The surface this binder covers is a strongly acidic helix studded with large aromatic side chains, flanked by two loops, one acidic and one mixing greasy, acidic and basic residues. It belongs to a JAB domain-containing protein from Actinomycetota. The binder is an antibody Fv, one heavy-chain and one light-chain variable domain. Nothing described here was made or tested in a laboratory: the structures and the binding effects alike are computed predictions.

Target: MVVIPAEVRAQLVAHSEREAPNEACGLVLFREDRAQRYEPGRNAASSPYRFELEFDDPEIWFAEDDGYELAVFHSHVSAPARPSRTDVENIGLWEGKPYLVYSIHRDDLAAFRIEDGRIEELPVTR

Starting binder: VH: QVQLQESGPGLVAPSQSLSITCTVSGFSLTSFGVNWVRQPPGKGLEWLGMILTAGTTRYNSALKSRLSISKDNSKSQVFLKMNSLHTDDTARYYCARANKPIIRYWGQGTTVTVSS VL: DIVLTQSPASLSASVGETVTITCRASGNINNRLAWYQQKQGKSPQLLVYYASFLLDGVPSRFSGSGSGTQYSLKINSLQPDDFGSYYCQHFGSSSSTFGGGTKLEIK

Predicted complex (target, then binder):
């Protein structure tokens, strides 16, 4: 399970709305099971159907050395808040890590763990 | 303090198998993936593969038929196995931890000589 | 698969000079490139990540630049401690590759 405070959720939503119709993406930084911060990224794919996460300041990748767990976030415009087949196929370095999806049109945020093509939903609380 | 240390056989005969153990400390294998890189004497670095936190492996496509990477999270160990050795496999073998895509922390490496 | 071509393969320079090492990718790698320094007998050490960002603690006389398929590492005011080998590395989502290396010898 993961705890997403209202202020963090608001940042995810705002970023998703700004980037639409392209997918927004970024990192949510967790301590234990609680989101501490959202770091918005840039979608290098510039696509409404997939994402390729980049940062203008990639020092964020070293936040893991400060005790953070990094969770990838991306948005869907109208699709459900659930990893697509493309997301599962392109899981890469995120396998076994928390994975967050927000659906703009459904106003729904969900969290998952993806391993060996299997999707486990993680309960989200505020 | 993040540390990685490789331990290997030193000398191995051609056609045999190589096994190297990477022992890590200062971090958990459930939180970080580990990469393997080798360097033949006097030559450049060659990426061999990696193992992710969930145990998924990725390999250098030119070598993948001979490589196997595994780990034991409770022992803080990552294992590299390479089959059907040739003398060209003589190299210093490194394990390294990445901060997601960026390799940052390296072991000291262990030299493996493949010779009759 | 991405192939990285480093040049020059070796170079000699004096203390105080400025040197530039280049790395050319076989396809667009979108700044997913790192630079490493390796002193003889030692493990590689990360200098630059994402083409242009210095790892904390790396002297500011090092700088990385480039985009697309062409990348460079520049060392201003070369110091005796800078000799060794330098490698570029492309890091993809599920694989990685290194350039062939550049040996920097200091007179």
């Amino acid at each position: 399970m993961v705890v997403i405070p209202a202020e963090v959720r608001a940042q995810l939503v705002a970023h998703s709305e700004r980037e639409a119709p392209n997918e927004a993406c970024g990192l949510v930084l967790f301590r234990e099971d609680r989101a501490q911060r959202y770091e918005p990224g840039r979608n290098a794919a510039s696509s409404p159907y997939r994402f390729e996460l980049e940062f203008d300041d990639p020092e964020i990748w070293f936040a893991e050395d400060d005790g953070y767990e990094l969770a990838v976030f991306h948005s869907h415009v109208s699709a459900p808040a659930r990893p697509s087949r493309t997301d599962v196929e392109n899981i890469g370095l995120w396998e076994g890590k928390p994975y967050l999806v927000y659906s703009i049109h459904r106003d729904d945020l969900a969290a998952f763990r993806i391993e060996d093509g299997r999707i486990e939903e993680l309960p989200v609380t505020r | 303090q993040v540390q990685l240390q490789e331990s290997g056989p030193g000398l191995v005969a051609p056609s045999q198998s190589l096994s190297i153990t990477c022992t890590v400390s200062g971090f958990s294998l459930t939180s970080f993936g580990v990469n393997w890189v080798r360097q033949p004497p006097g030559k450049g670095l060659e990426w061999l593969g990696m193992i992710l936190t969930a145990g998924t492996t990725r390999y250098n496509s030119a070598l993948k038929s001979r490589l196997s990477i595994s780990k034991d999270n409770s022992k803080s160990q990552v294992f590299l196995k390479m089959n059907s050795l040739h003398t060209d496999d003589t190299a210093r073998y490194y394990c390294a931890r990445a901060n997601k895509p960026i390799i940052r922390y390296w072991g000291q490496g262990t030299t493996v000589t493949v010779s009759s | 698969d991405i192939v990285l071509t480093q040049s020059p393969a070796s170079l000699s320079a004096s203390v105080g000079e400025t040197v530039t090492i280049t790395c050319r990718a076989s396809g667009n790698i979108n700044n997913r490139l790192a630079w490493y320094q390796q002193k003889q007998g030692k493990s590689p050490q990360l200098l630059v990540y994402y083409a242009s960002f210095l790892l904390d603690g790396v002297p500011s006389r090092f700088s990385g630049s480039g985009s697309g398929t062409q990348y460079s590492l520049k060392i201003n005011s070369l110091q005796p401690d800078d000799f060794g080998s330098y490698y570029c590395q492309h890091f993809g989502s599920s694989s990685s590759t290194f350039g062939g290396g550049t040996k920097l010898e200091i007179k």

Residues are numbered sequentially along each chain shown, not by an antibody scheme. Each mutant was built from the best design so far.

The first mutant carried the heavy-chain swap N99F, in CDR-H3. Scoring against the target placed it below the starting design in predicted binding, so the start was kept. N99 had packed on the target's F62 and hydrogen-bonded to D65. The model could not place F99 with confidence. Phenylalanine cannot replace a side-chain hydrogen bond to an acid, which may be why the swap was unfavorable.

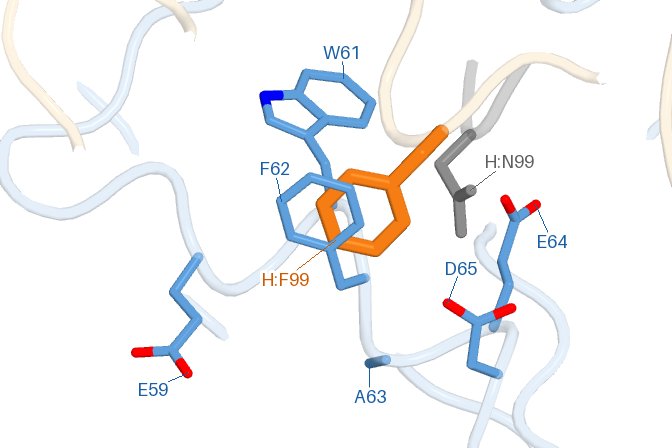
Heavy-chain N99F laid onto the earlier design's pose, with the old side chain gray, the new one orange and the target's E59, W61, F62, A63, E64 and D65 blue. Dashes in these pictures mark polar contacts in a single prediction; only those that persist from model to model count as bonds in the text.

Next came heavy-chain G33H, in CDR-H1. Predicted affinity for the target increased greatly over the best design so far, and H33 was carried forward. G33 had made no steady contact. H33 packed on the target's L93 and hydrogen-bonded to that residue's backbone. Hydrogen bonds from heavy-chain S31, T53 and Y105 dropped out of the model, so the gain was not free. A plausible reason for it is that histidine offers both a ring and polar atoms where glycine offered no side chain.

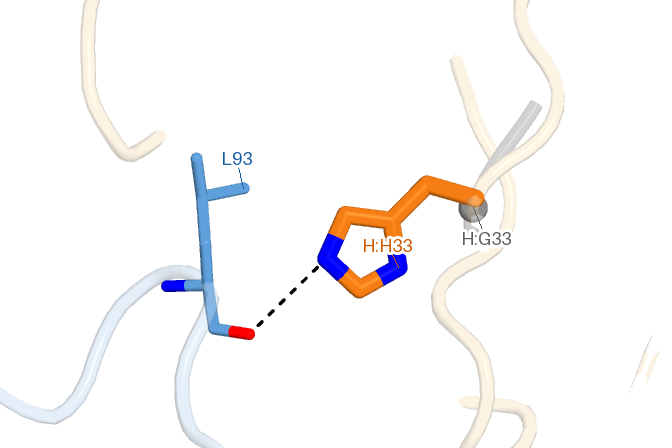
Heavy-chain G33H beside the target's L93.

Heavy-chain T53W changed a CDR-H2 residue that by now only grazed the target's E95 and K97. Computationally, this mutant bound far less favorably than the best design so far, and T53 stayed. W53 did gain contacts, packing on G96 and K97 and hydrogen-bonding to the backbone of E95. But neighboring heavy-chain A54 lost its packing on E95, and K100 lost its packing on W61. The bulk of tryptophan probably disturbed its neighbors more than its own contacts repaid.

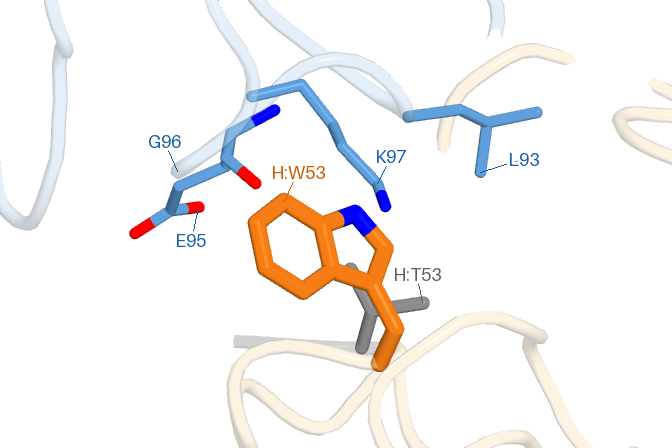
Heavy-chain T53W with the target's L93, E95, G96 and K97.

Two swaps then arrived together: heavy-chain I102T in CDR-H3 and light-chain R32K in CDR-L1. The modeled complex suggested looser binding than in the best design so far, and neither was kept. I102 had packed on the target's W61 and F62, while T102 only brushed F62. R32 had formed salt bridges with E52 and E54 and a hydrogen bond to the backbone of L53, while K32 just grazed E52. Both changes gave up contacts, a likely reason for the result, but the pair cannot show which mattered more.

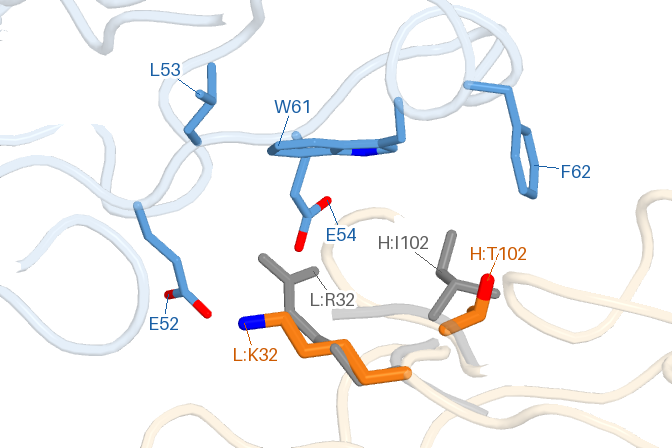
Light-chain R32K and heavy-chain I102T with the target's E52, L53, E54, W61 and F62.

Heavy-chain K100H swapped a lysine near the tip of CDR-H3. Recognition of the target was predicted to improve over the best design so far, and H100 was carried forward. K100 had packed on W61 and W94 and paired with E64, but its positive charge sat close to the target's K97. H100 gave up the salt bridge, packed on W61, L93 and W94, and made a backbone hydrogen bond to E64. Hydrogen bonds from heavy-chain S31 to K97 and Y105 to D65 also returned. An aromatic ring with less positive charge probably suits this patch better.

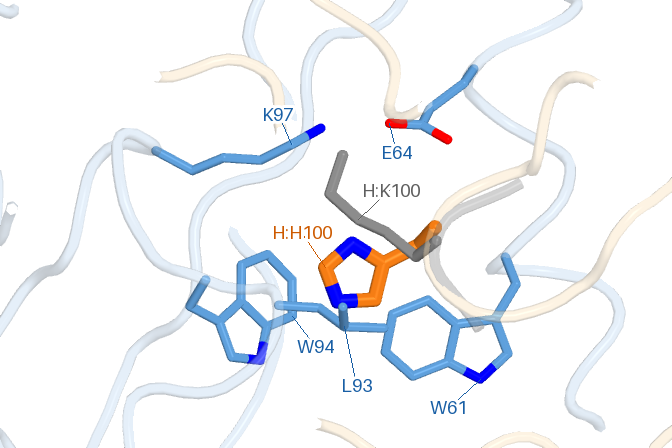
Heavy-chain K100H among the target's W61, E64, L93, W94 and K97.

The next mutant combined heavy-chain L52F, in CDR-H2, with light-chain S93R, in CDR-L3. With the best design so far as the baseline, the pair was predicted to lower affinity sharply, and it was dropped. F52 kept the packing on L93 and added E95. R93 packed on N90 and G92, with a backbone-to-backbone hydrogen bond to L93, where S93 had only grazed the loop. Elsewhere, heavy-chain I102 lost W61 and light-chain R32 lost its packing on E54. Those losses hint that two larger side chains upset their surroundings, but the contacts do not fully explain so large a drop.

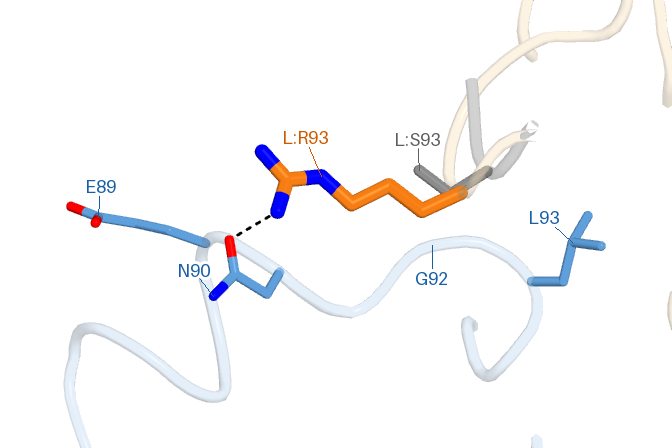
Light-chain S93R with the target's E89, N90, G92 and L93.

Heavy-chain T53V, in CDR-H2, was paired with light-chain L55D, in CDR-L2. Scoring placed this mutant above the best design so far in predicted binding, and both swaps were carried forward. T53 had only grazed E95, G96 and K97, while V53 packed on G96 and K97. L55 had packed on F62, which D55 scarcely reached. Valine's compact, nonpolar side chain may explain the gain, since the contacts show no benefit from D55, but the two were never separated.

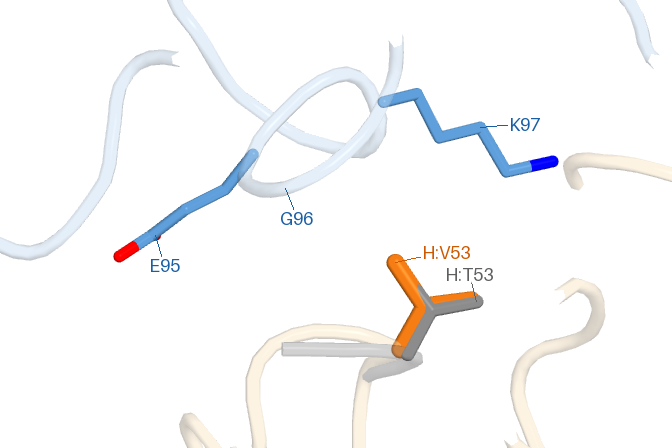
Heavy-chain T53V with the target's E95, G96 and K97.

Light-chain Y49E altered a framework residue that packed on the target's P58, E59 and F62. Predicted affinity fell heavily against the best design so far, and Y49 stayed. The binder settled in a different pose, with E49 packing on L93 instead. Glutamate lacks an aromatic ring and brings negative charge to an acidic surface, a likely reason the original arrangement was lost.

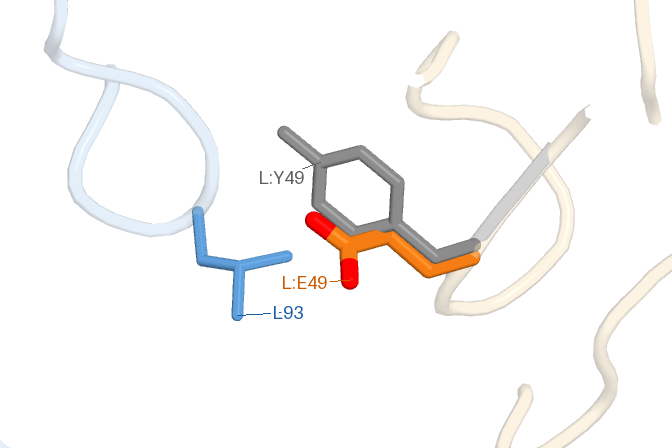
Light-chain Y49E beside the target's L93, with the old binder laid onto the new pose.

Light-chain Y49F tried a gentler change at the same position. Computationally, the mutant bound about as well as the best design so far, which was left unchanged. F49 packed on P58, E59 and F62, just as Y49 had. The ring seems to matter here, and the hydroxyl little.

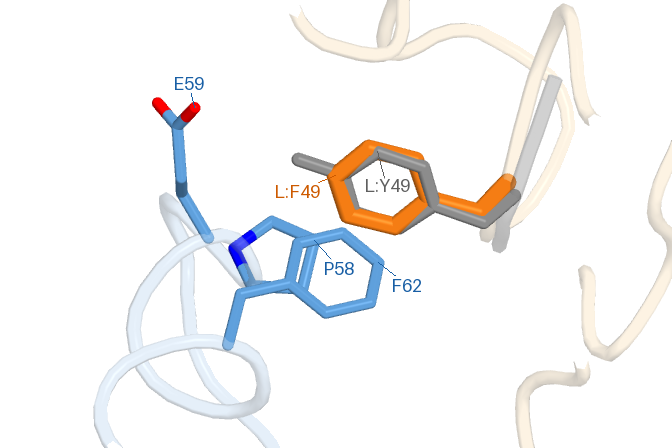
Light-chain Y49F against the target's P58, E59 and F62.

Light-chain F53Y, in CDR-L2, added a hydroxyl instead of removing one. The modeled complex suggested essentially no change in binding from the best design so far, so F53 was retained. F53 had packed on D57 and P58. Y53 kept P58, lost the packing on D57 and gained a hydrogen bond to the backbone of D56. The new polar contact may simply have offset the lost packing.

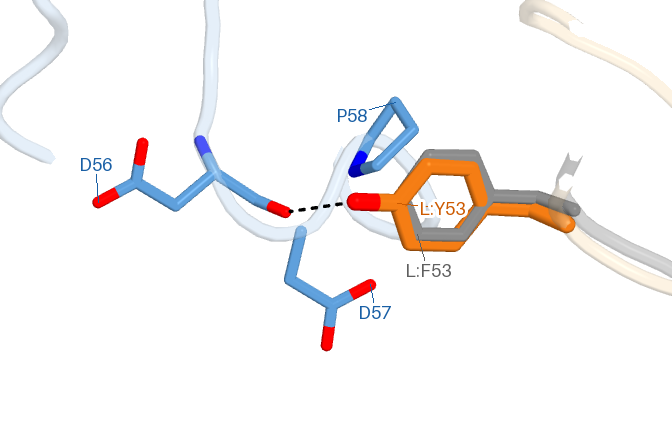
Light-chain F53Y with the target's D56, D57 and P58.

Heavy-chain Y105H, in CDR-H3, came with light-chain D56K, in CDR-L2. Recognition was predicted to be about equal to that of the best design so far, and neither swap was adopted. H105 kept the hydrogen bond to D65 but lost Y105's packing on it. The binder's D56 had sat near the target's E59, like charge facing like, and K56 made no steady contact. Keeping the hydrogen bond may have limited any loss, though two swaps together could also mask opposing effects.

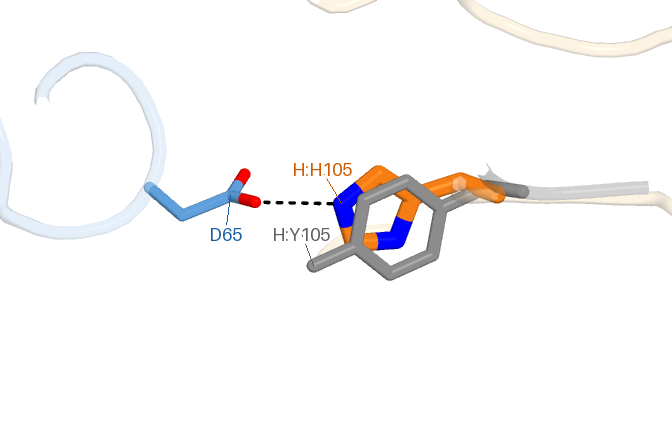
Heavy-chain Y105H beside the target's D65.

Two heavy-chain swaps followed, H33N in CDR-H1 and Y105G in CDR-H3. With the best design so far as the baseline, they were predicted to lower affinity, and both were set aside. H33 had packed on L93 and hydrogen-bonded to its backbone, whereas N33 only brushed it. Y105 had packed on and hydrogen-bonded to D65, whereas G105 made no steady contact. Light-chain R32 gained a hydrogen bond to the backbone of L53. The loss of side-chain contacts at both sites is a reasonable explanation, with the shares unknown.

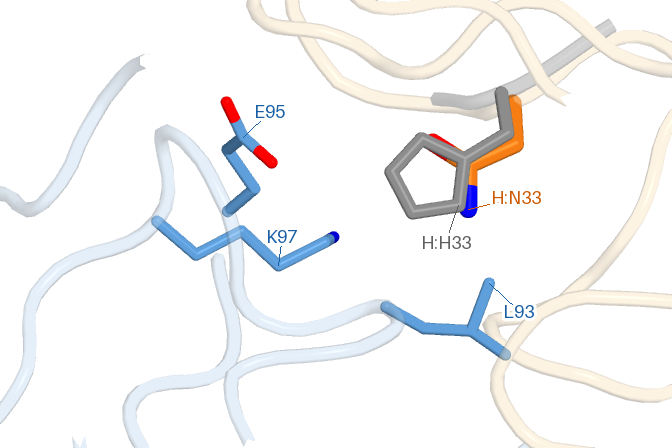
Heavy-chain H33N with the target's L93, E95 and K97.

Heavy-chain L52K, in CDR-H2, was then joined to light-chain Y49E. Scoring placed the pair far below the best design so far in predicted binding, and it was rejected. L52 had grazed G92, L93 and E95, and Y49 had packed on P58, E59 and F62. Neither K52 nor E49 could be placed with confidence. Since Y49E had been predicted to be just as unfavorable a change alone, it could account for the result, leaving the effect of L52K unclear.

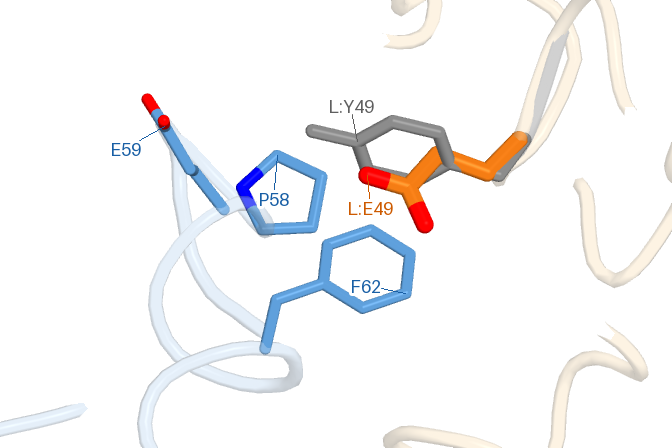
Light-chain Y49E laid onto the earlier design's pose, with the target's P58, E59 and F62.

Heavy-chain H100P, in CDR-H3, was combined with light-chain F53Y. Predicted affinity dropped severely against the best design so far, which stood. H100 had packed on W61, L93 and W94, while P100 only grazed W61, E64, L93 and K97. Heavy-chain P101 picked up packing on W61, and Y53 again exchanged D57 for the backbone of D56. F53Y alone had been neutral, so H100P is the likely cause, probably because proline has no aromatic ring to offer.

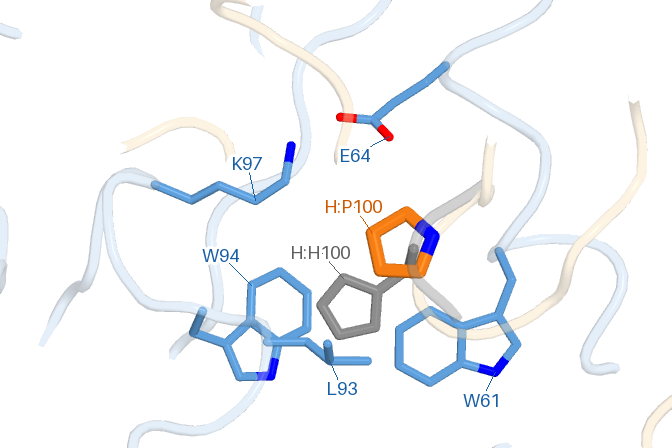
Heavy-chain H100P with the target's W61, E64, L93, W94 and K97.

Light-chain Y50L and F53N changed two CDR-L2 residues at once. Computationally, this mutant bound far less favorably than the best design so far, and both originals were kept. Y50 had packed on P58 and W61 and hydrogen-bonded to W61, while L50 only grazed them. N53 still packed on P58 but lost D57. Light-chain R32 also lost its salt bridge and packing on E54, and Y49 its packing on E59. Removing two aromatic rings probably weakened this corner, though neither swap can be blamed alone.

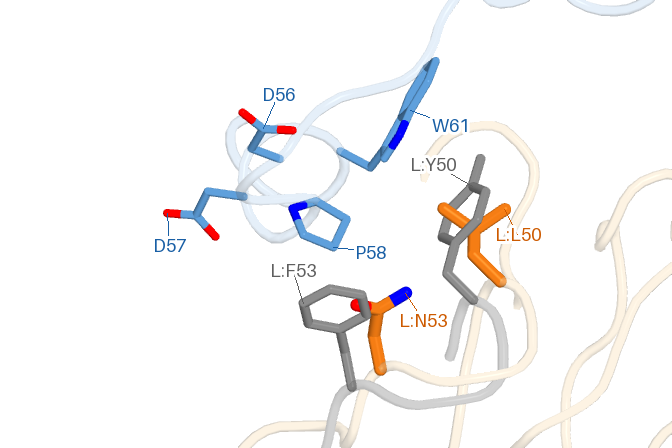
Light-chain Y50L and F53N with the target's D56, D57, P58 and W61.

Light-chain S93G, in CDR-L3, trimmed a small side chain to none. The modeled complex suggested no real change in binding from the best design so far, and S93 stayed. Both S93 and G93 only grazed G92 and L93, so there was probably little side-chain contact to lose.

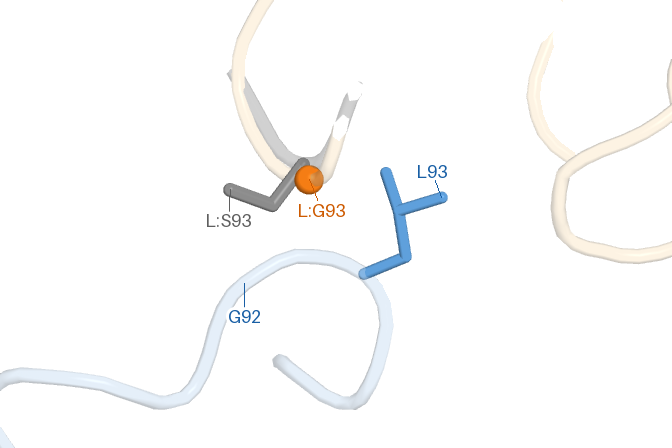
Light-chain S93G with the target's G92 and L93.

The best design overall therefore carries heavy-chain G33H, T53V and K100H with light-chain L55D, and its predicted binding is far better than the start's.

Final binder: VH: QVQLQESGPGLVAPSQSLSITCTVSGFSLTSFHVNWVRQPPGKGLEWLGMILVAGTTRYNSALKSRLSISKDNSKSQVFLKMNSLHTDDTARYYCARANHPIIRYWGQGTTVTVSS VL: DIVLTQSPASLSASVGETVTITCRASGNINNRLAWYQQKQGKSPQLLVYYASFLDDGVPSRFSGSGSGTQYSLKINSLQPDDFGSYYCQHFGSSSSTFGGGTKLEIK

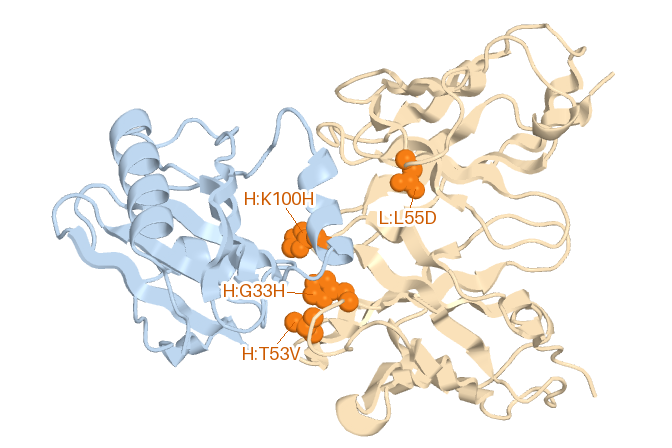
The whole final complex, with the target pale blue, the binder pale orange and the side chains that differ from the start shown as orange spheres.

What does this target want from a binder? Around L93 and W94, the predictions favor histidine at heavy-chain 33 and 100, with glycine and lysine respectively weaker, and proline at 100 strongly disfavored. At heavy-chain 53, beside G96 and K97, they favor something compact: valine appeared in an improved pair, while tryptophan fared badly. Near the helix's D65, heavy-chain N99 is better left than made phenylalanine, and position 105 seems to want a side chain that can hydrogen-bond, though its swaps were only tested in company.

On the light chain, position 49 needs an aromatic ring against P58 and F62, and glutamate should be avoided. Position 53 accepts phenylalanine or tyrosine. Y50 is best kept, as are R32, which faces the acidic E52 and E54, and heavy-chain I102, which packs on W61 and F62, though the evidence for all three comes from paired swaps. Light-chain 93 matters little as serine or glycine. In short, the predictions favor rings against the greasy patches, positive charge opposite the acidic loop, and no added bulk where the fit is already close.